Engineer: The target is a type II toxin-antitoxin system RelE/ParE family toxin: MNWNIEYSKRANDFIEEHGIRERVRESIKNFILKITGLNINIDVKKLKGEWAGYYRIRKGKIRIILNPSIESKSIFVDVVDFRGNVYK

The starting nanobody, numbered sequentially along its chain, is: QVQLVESGGGLVQPGGSLRLSCAASGFTFSSNLIRSMGWFRQAPGQGLEAVAAIQLSGGYTYYADSVKGRFTISRDNSKNTLYLQMNSLRAEDTAVYYCAASRSAPLREPDYADYWGQGTLVTVSS

Predicted complex (target, then binder):
């Protein structure tokens, strides 16, 4: 079961700058497992307002904002940053 | 392929109104490919400034403080067209206005835009 994961330019740049690609990919993998039916415990929140349809995942200091499509088995990763004082 | 074509720019007196249009092709507003659209402007000697944006799925809107209450962003899904109604125009609104589209939900910075139109000139002068 393969999901297509795409990254915004800013998310990809942040990942490369901080060398966190494997940690980000692991967090996205766990998110996919949760939304496809596994009962796993992850720090996830469904967003509202201008982010409607998006989710926020937190793992350690890493925050990921992404938009899933179960129908197309795809994830769009819009933001990756560190929690708190990092703004994009 | 995504294409954006602006129209409706021109010369207008202070206090006047204009409506800008942005005809989109290569996607539909109901699809999940493009998530937000908006308007940016660039005045002579200035950088790009976000003017207004709309999230296509939820209808959430953003306006720059300088245009709140005067400008209204809207769209017509049946015509695949984005609009900017500009009322009470001022000399400082003189700029090239660009339509932009983004795969991201927010469109408040130029770096969020994935696709751009060619721009349409708005001149506000006596």
């Amino acid at each position: 079961m393969n999901w297509n994961i795409e990254y915004s330019k800013r998310a990809n740049d942040f990942i490369e700058e901080h060398g966190i690609r494997e940690r980000v990919r692991e967090s996205i993998k766990n998110f996919i497992l949760k939304i496809t039916g596994l009962n796993i415990n992850i720090d996830v929140k469904k967003l509202k307002g201008e982010w409607a349809g998006y989710y926020r995942i937190r793992k350690g200091k890493i925050r990921i904002i992404l938009n899933p499509s179960i129908e197309s088995k795809s994830i769009f990763v819009d933001v990756v940053d560190f929690r708190g004082n990092v703004y994009k | 392929q995504v294409q954006l074509v602006e129209s409706g720019g021109g010369l207008v007196q202070p206090g006047g109104s204009l409506r800008l249009s942005c005809a989109a092709s290569g996607f539909t507003f109901s699809s999940n490919l493009i998530r937000s659209m908006g308007w940016f402007r660039q005045a002579p000697g200035q950088g790009l400034e976000a003017v207004a944006a709309i999230q296509l799925s939820g209808g959430y809107t953003y306006y720059a403080d300088s245009v709140k209450g005067r400008f209204t962003i809207s769209r017509d899904n049946s015509k695949n067209t984005l609009y900017l109604q500009m009322n009470s125009l001022r000399a400082e609104d003189t700029a090239v206005y660009y339509c932009a589209a983004s795969r991201s939900a927010p469109l408040r910075e130029p770096d969020y835009a994935d696709y751009w139109g060619q721009g349409t000139l708005v001149t506000v002068s006596s």

Analyst: All structures and outcomes here come from computational prediction, not from an assay.

Engineer: How does predicted binding shift, if at all, with Tyr60Phe + Ser104Thr in the binder?

Analyst: It shifts downward, so the starting design remains the parent, the one the next round builds on. In it, Tyr60 rests against the target's Gly49 and Glu50, and Ser104 hydrogen-bonds to target Asp78. The mutations remove a hydroxyl at 60 and add a methyl at 104, but the variant cannot be placed reliably, and either could be responsible.

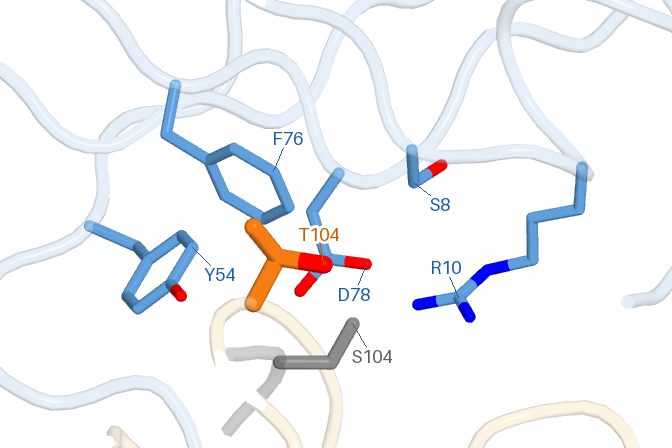
Ser104Thr overlaid on the parent's pose near target Phe76 and Asp78, with the old side chain gray, the new one orange and target residues blue. Only one of the repeated predictions is pictured each time, with dashes for its possible hydrogen bonds; a bond that most other predictions lack is treated as absent in the text.

Engineer: Characterise the effect of Ala105Asp.

Analyst: Unfavourable: predicted binding suffers. Ala105, in the CDR3 loop, sits against the target's Trp51 and Tyr54, and its backbone hydrogen-bonds to target Asp78. The variant's pose is uncertain, but a carboxylate probably fits poorly between aromatic rings and another negative charge.

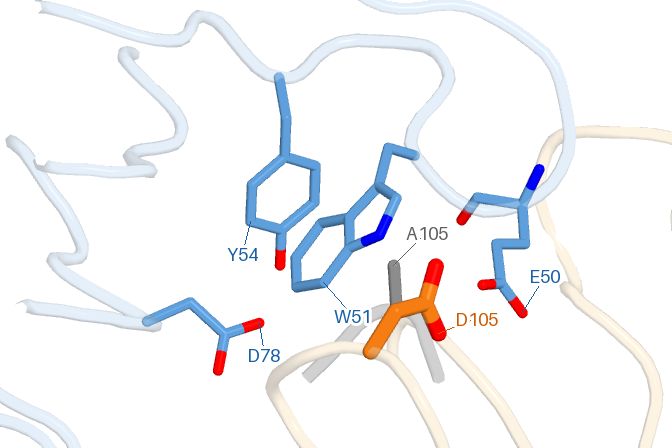
Ala105Asp overlaid on the parent's pose, with target Trp51, Tyr54 and Asp78.

Engineer: Does Tyr60Lys + Arg103Val + Ala105Val + Tyr112Glu damage the interface?

Analyst: Yes, binding is expected to suffer. The parent's Arg103 forms a salt bridge with target Glu6 and leans on target Phe76, while its Tyr112 contacts the target's Arg10 and Lys88. Valine cannot keep that bridge, and two aromatic rings go too. No dependable pose emerges, and no single mutation can be blamed.

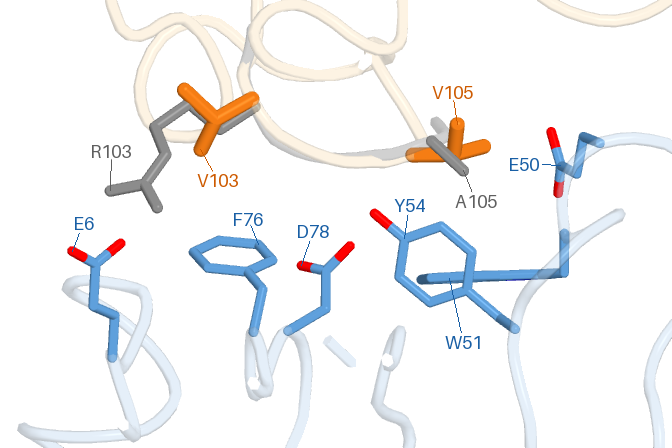
Arg103Val + Ala105Val overlaid on the parent's pose, with target Glu6, Trp51, Tyr54 and Phe76.

Engineer: Is Arg103Tyr + Ser104Gln predicted to bind worse than the parent?

Analyst: Yes, it is, and its placement is unclear. Tyrosine lacks the charge that pairs with target Glu6, and glutamine may be too long to reproduce serine's hydrogen bond to target Asp78.

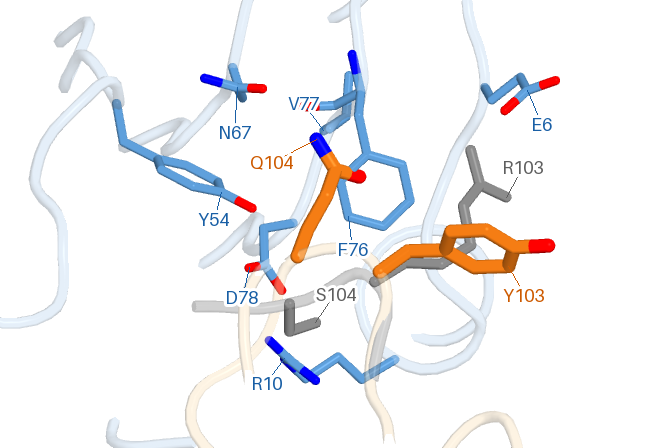
Arg103Tyr + Ser104Gln overlaid on the parent's pose, with target Glu6, Phe76 and Asp78.

Engineer: If the binder carried Gly58Asn, would its modelled binding get stronger?

Analyst: Yes, it would, and this becomes the parent. Gly58 in CDR2 has no steady contact, whereas asparagine brushes the target's Gly49, Glu50 and Ala52. A small polar side chain may complement that loop's backbone, though such light contact is thin evidence.

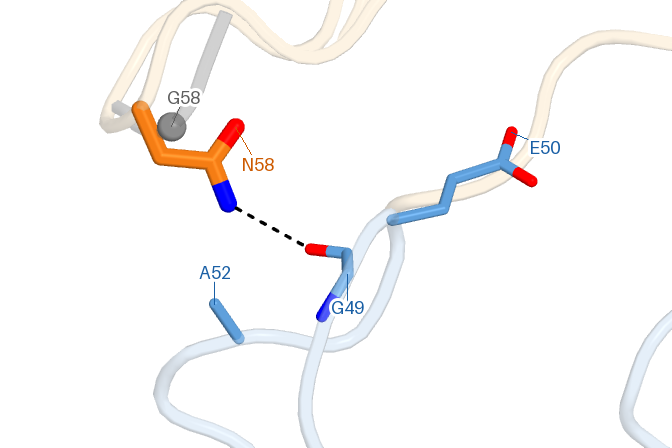
Gly58Asn beside target Gly49, Glu50 and Ala52.

Engineer: Does Ser104Trp leave predicted affinity intact?

Analyst: No, predicted affinity drops sharply. The hydroxyl that bonds to target Asp78 is gone, and no reliable pose remains. The bulky indole probably cannot fit where serine meets the target's strand.

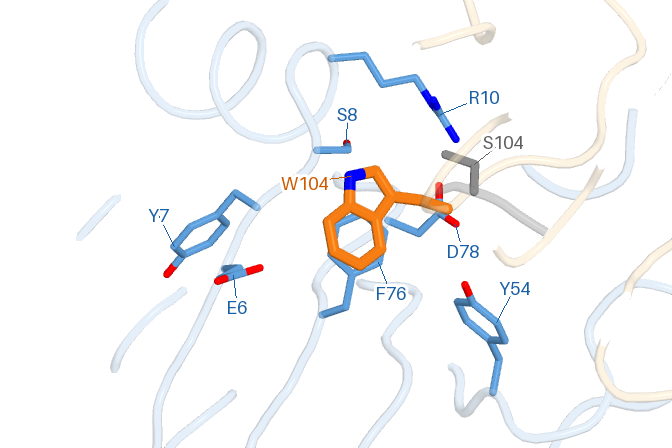
Ser104Trp overlaid on the parent's pose, with target Tyr54, Phe76 and Asp78.

Engineer: How does binding shift with Ser104Trp + Tyr112Gln?

Analyst: It shifts far downward in the prediction, again without a trustworthy pose. The binder also gives up the ring that lies against target Arg10, but Ser104Trp alone is so damaging that the effect of Tyr112Gln cannot be read.

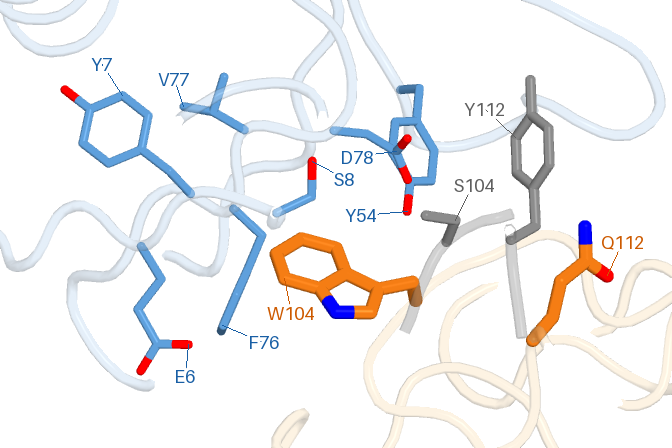
Ser104Trp + Tyr112Gln, with target Ser8, Tyr54, Phe76 and Asp78.

Engineer: How would you characterise Ala105His?

Analyst: Unfavourable: computed binding suffers. Histidine keeps alanine's contacts with the target's Trp51, Tyr54 and Asp78, and adds hydrogen bonds to target Arg10 and the Glu50 backbone. Binder Asn58 also gains one to the backbone of target Ala52. These contacts do not explain the loss; burying a polar ring may cost more than they return.

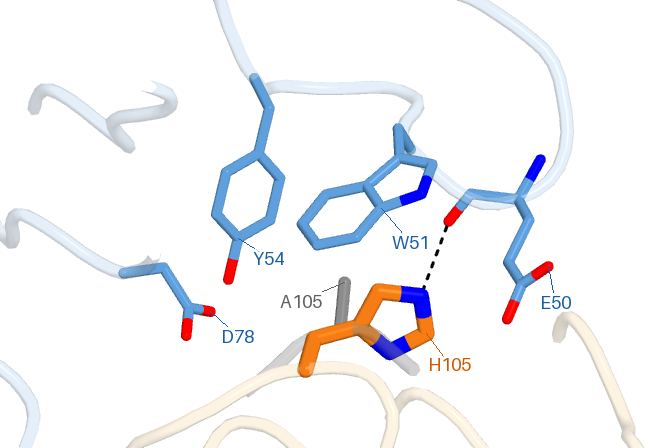
Ala105His among target Glu50, Trp51, Tyr54 and Asp78.

Engineer: Does Pro106Arg damage the interface?

Analyst: No, it is predicted to benefit binding, and it joins Gly58Asn in the parent. Arginine preserves this CDR3 position's packing against target Trp51 and adds a salt bridge to target Glu50. Its long stem and charged tip plausibly suit that aromatic and acidic pair.

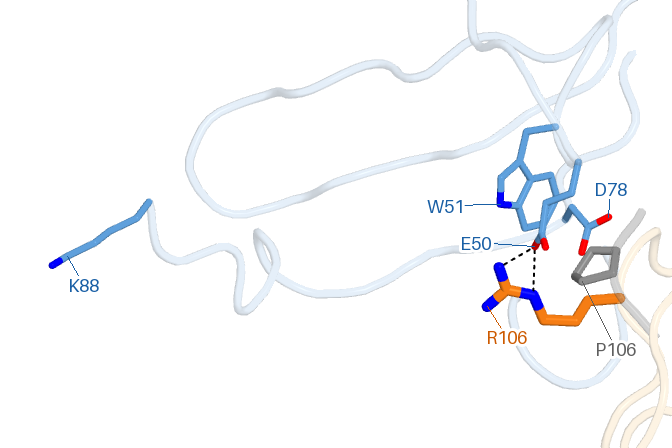
Pro106Arg with target Glu50 and Trp51.

Engineer: Is Ser30Thr + Ala105Leu + Arg106Ile + Arg108Tyr worse than the parent?

Analyst: Yes, its predicted binding is worse. Leu105 keeps alanine's contacts, Ile106 still meets target Trp51, and position 30 in CDR1 stays off the interface. However, Arg106 and Arg108 each form a salt bridge with target Glu50, and both bridges vanish. That may outweigh a new hydrogen bond from binder Asn58 to the same glutamate's backbone.

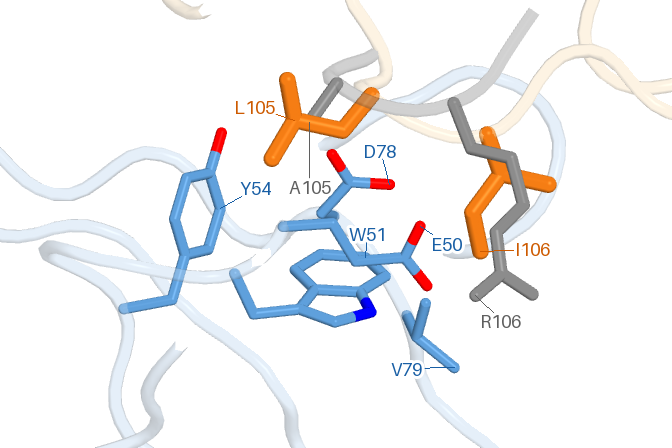
Ala105Leu + Arg106Ile with target Glu50, Trp51, Tyr54 and Asp78.

Engineer: With Arg108Tyr + Glu109Leu, would modelled binding get stronger?

Analyst: No, it is predicted to weaken instead. In CDR3, position 108 trades its salt bridge with target Glu50 for a glancing contact with target Lys88, and position 109 loses its faint touch on target Arg10. The bridge seems the likelier cause, though it is not isolated.

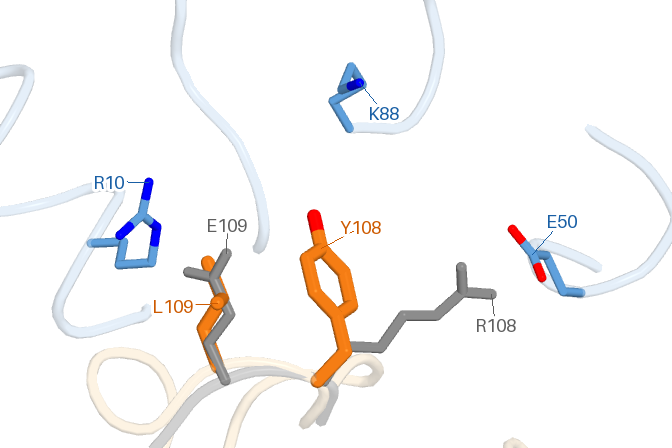
Arg108Tyr + Glu109Leu with target Arg10, Glu50 and Lys88.

Engineer: Does Ala113Ile leave computed affinity intact?

Analyst: Yes, it is about the same, and the parent stays. Neither side chain at this CDR3 position steadily contacts the target. Binder Arg106 gains some packing against target Glu50, with no evident benefit.

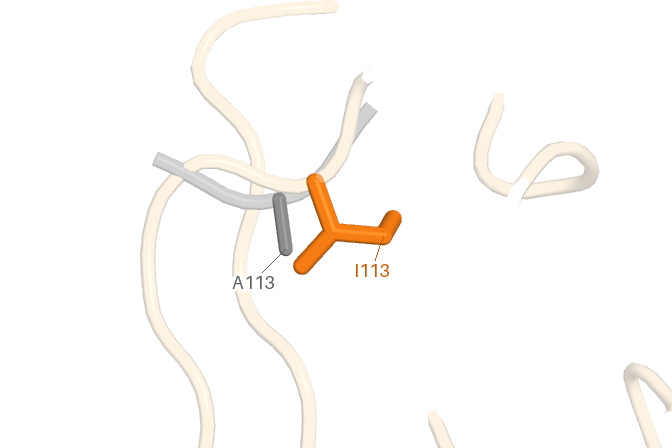
Ala113Ile, with no target residue close enough to draw.

Engineer: Which way, if any, does binding shift with Ala105Leu + Arg106Gln + Leu107Gly + Ala113Ile?

Analyst: It shifts upward in the prediction, and all four carry forward. Leu105 offers a larger nonpolar surface to the target's Trp51 and Tyr54 and keeps the backbone bond to target Asp78. Gln106 gives up the salt bridge with target Glu50, but stays against Trp51 and hydrogen-bonds to that same aspartate. Position 107 remains out of contact, Ile113 grazes target Lys9, and binder Tyr112 now also reaches target Ser8. Fuller packing and the new bond may help, but the credit belongs to the set.

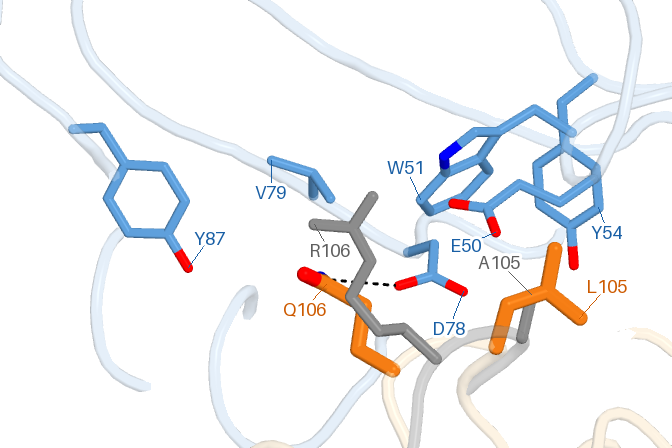
Ala105Leu + Arg106Gln with target Glu50, Trp51, Tyr54 and Asp78.

Engineer: Characterise the effect of Arg35Tyr.

Analyst: Very unfavourable: predicted binding falls steeply. Arg35 in CDR1 lies against target Phe76, and the variant has no convincing pose. A rigid ring may be unable to match arginine's reach and flat, charged tip, which suits an aromatic partner.

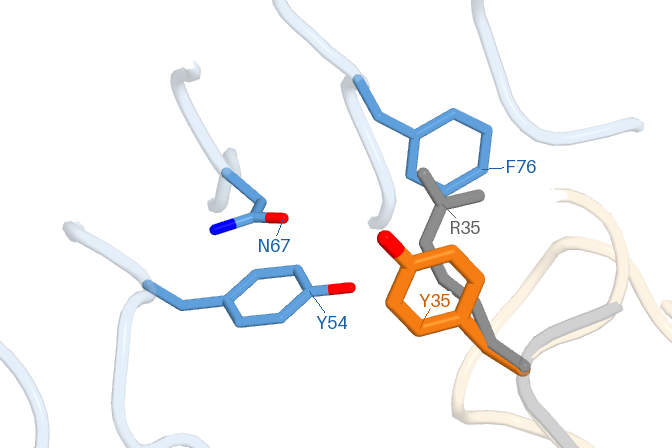
Arg35Tyr overlaid on the parent's pose, with target Tyr54, Asn67 and Phe76.

Engineer: Does Arg35Lys + Tyr60Phe + Ser104Lys + Tyr112Thr damage the interface?

Analyst: Yes, binding is expected to suffer badly. This round alters the binder's partners for target Phe76, Gly49 and Glu50, Asp78, and Ser8 and Arg10 all at once, leaving the pose unresolved. Lysine at 104 may be too long despite the nearby acid, but the causes cannot be separated.

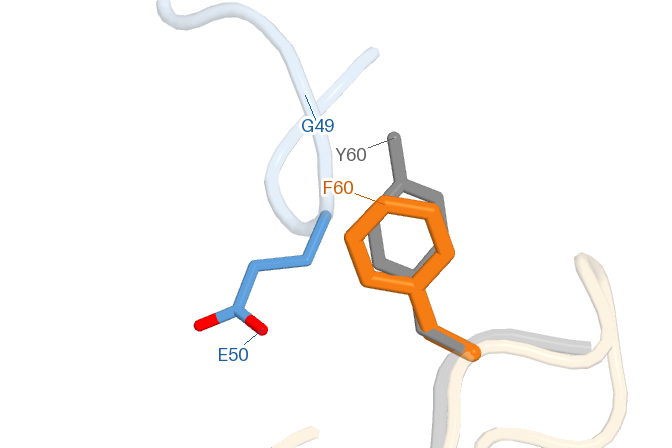
Tyr60Phe overlaid on the parent's pose, with target Gly49 and Glu50.

Engineer: Is Thr28Ser worse than the parent?

Analyst: No, predicted binding is roughly equivalent, and the mutation is not kept. This CDR1 position has no lasting target contact before or after, so the missing methyl probably matters little.

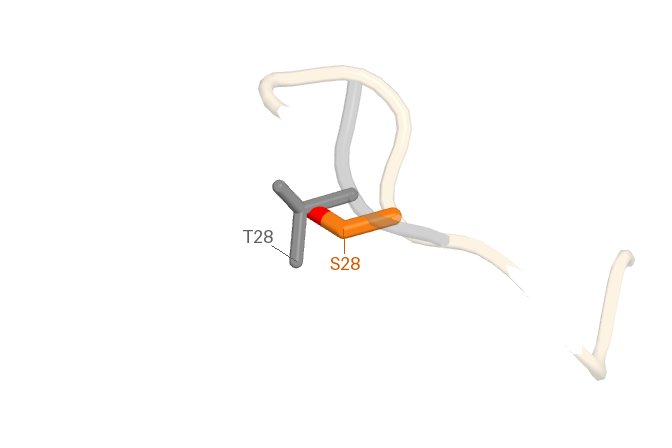
Thr28Ser, with no target residue within drawing range.

Engineer: If the binder carried Arg35Ser + Leu105Asn + Tyr112Arg + Asp114Ser, would predicted binding get stronger?

Analyst: No, it would weaken greatly. With no credible pose, the reasons are inferred from the parent. Ser35 may fall short of target Phe76, Asn105 brings a polar group to the target's Trp51 and Tyr54, and Arg112 could repel target Arg10. The binder also loses Asp114, which skims target Lys9.

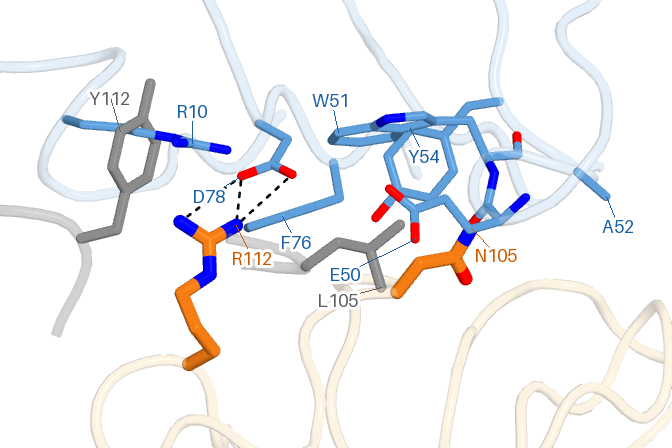
Leu105Asn + Tyr112Arg with target Arg10, Trp51, Tyr54 and Asp78.

Engineer: Does Pro110Ala leave modelled affinity intact?

Analyst: Yes, it is essentially intact, and the parent is unchanged. Neither residue holds a target contact, and CDR3 apparently does not need proline's rigidity here.

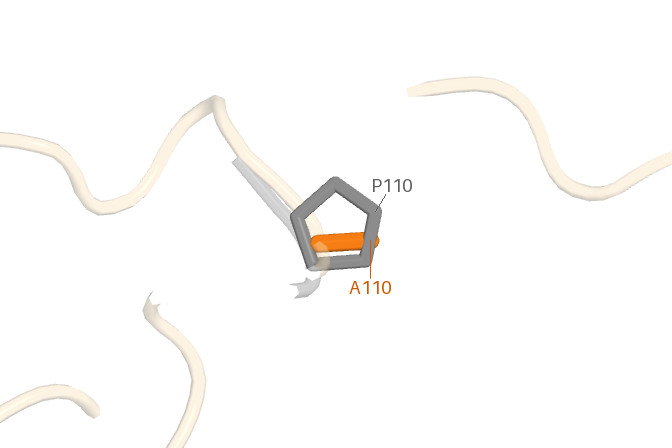
Pro110Ala, with no target residue near enough to show.

Engineer: How does binding shift, if at all, with Leu33Tyr + Ser57Lys?

Analyst: Predicted binding shifts upward, and both are kept. Neither position 33 in CDR1 nor 57 in CDR2 steadily touches the target before or after, so the contacts do not explain the gain.

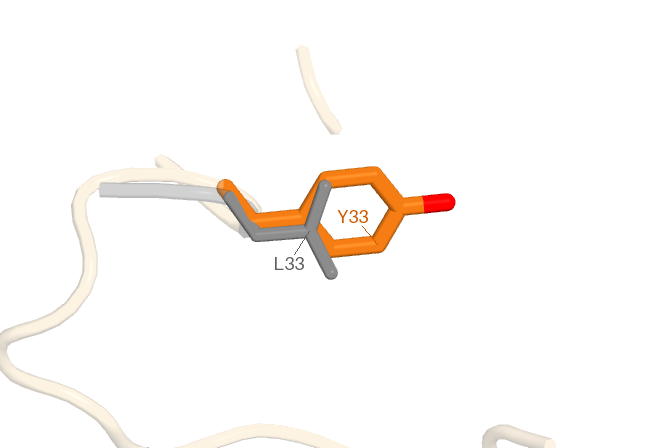
Leu33Tyr, with no target residue close enough to draw.

Engineer: Which design comes out best overall?

Analyst: That last variant, predicted to bind far better than the start, with a confidently modelled interface. Relative to the start, it carries Leu33Tyr + Ser57Lys + Gly58Asn + Ala105Leu + Pro106Gln + Leu107Gly + Ala113Ile.

Its sequence is: QVQLVESGGGLVQPGGSLRLSCAASGFTFSSNYIRSMGWFRQAPGQGLEAVAAIQLKNGYTYYADSVKGRFTISRDNSKNTLYLQMNSLRAEDTAVYYCAASRSLQGREPDYIDYWGQGTLVTVSS

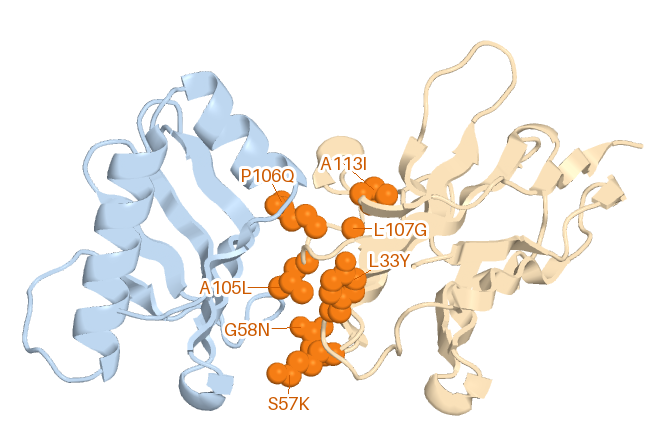
The whole final complex, with the target pale blue, the binder pale orange and side chains that differ from the start as orange spheres.

Engineer: What does this target want from a binder?

Analyst: The predictions favour a CDR3 that covers the target's aromatic residues while pairing with the acids beside them. That means arginine at 103 for target Glu6 and Phe76, a small serine at 104 for target Asp78, and nonpolar alanine or leucine at 105 for target Trp51 and Tyr54. At 106, they favour arginine or, with its accompanying mutations, glutamine, each lying along target Trp51 and reaching an acid.

Around that core, they favour binder Arg35 against target Phe76, binder Gln55, Asn58 and Tyr60 along the target's Gly49–Glu50 loop, and binder Asp111 and Tyr112 against target Arg10.

They argue against bulk at 104, charged or polar side chains at 105, and tyrosine at 35. Replacing binder Tyr60, Arg103, Arg108 or Tyr112 also looks risky, though that evidence comes only from combined mutations.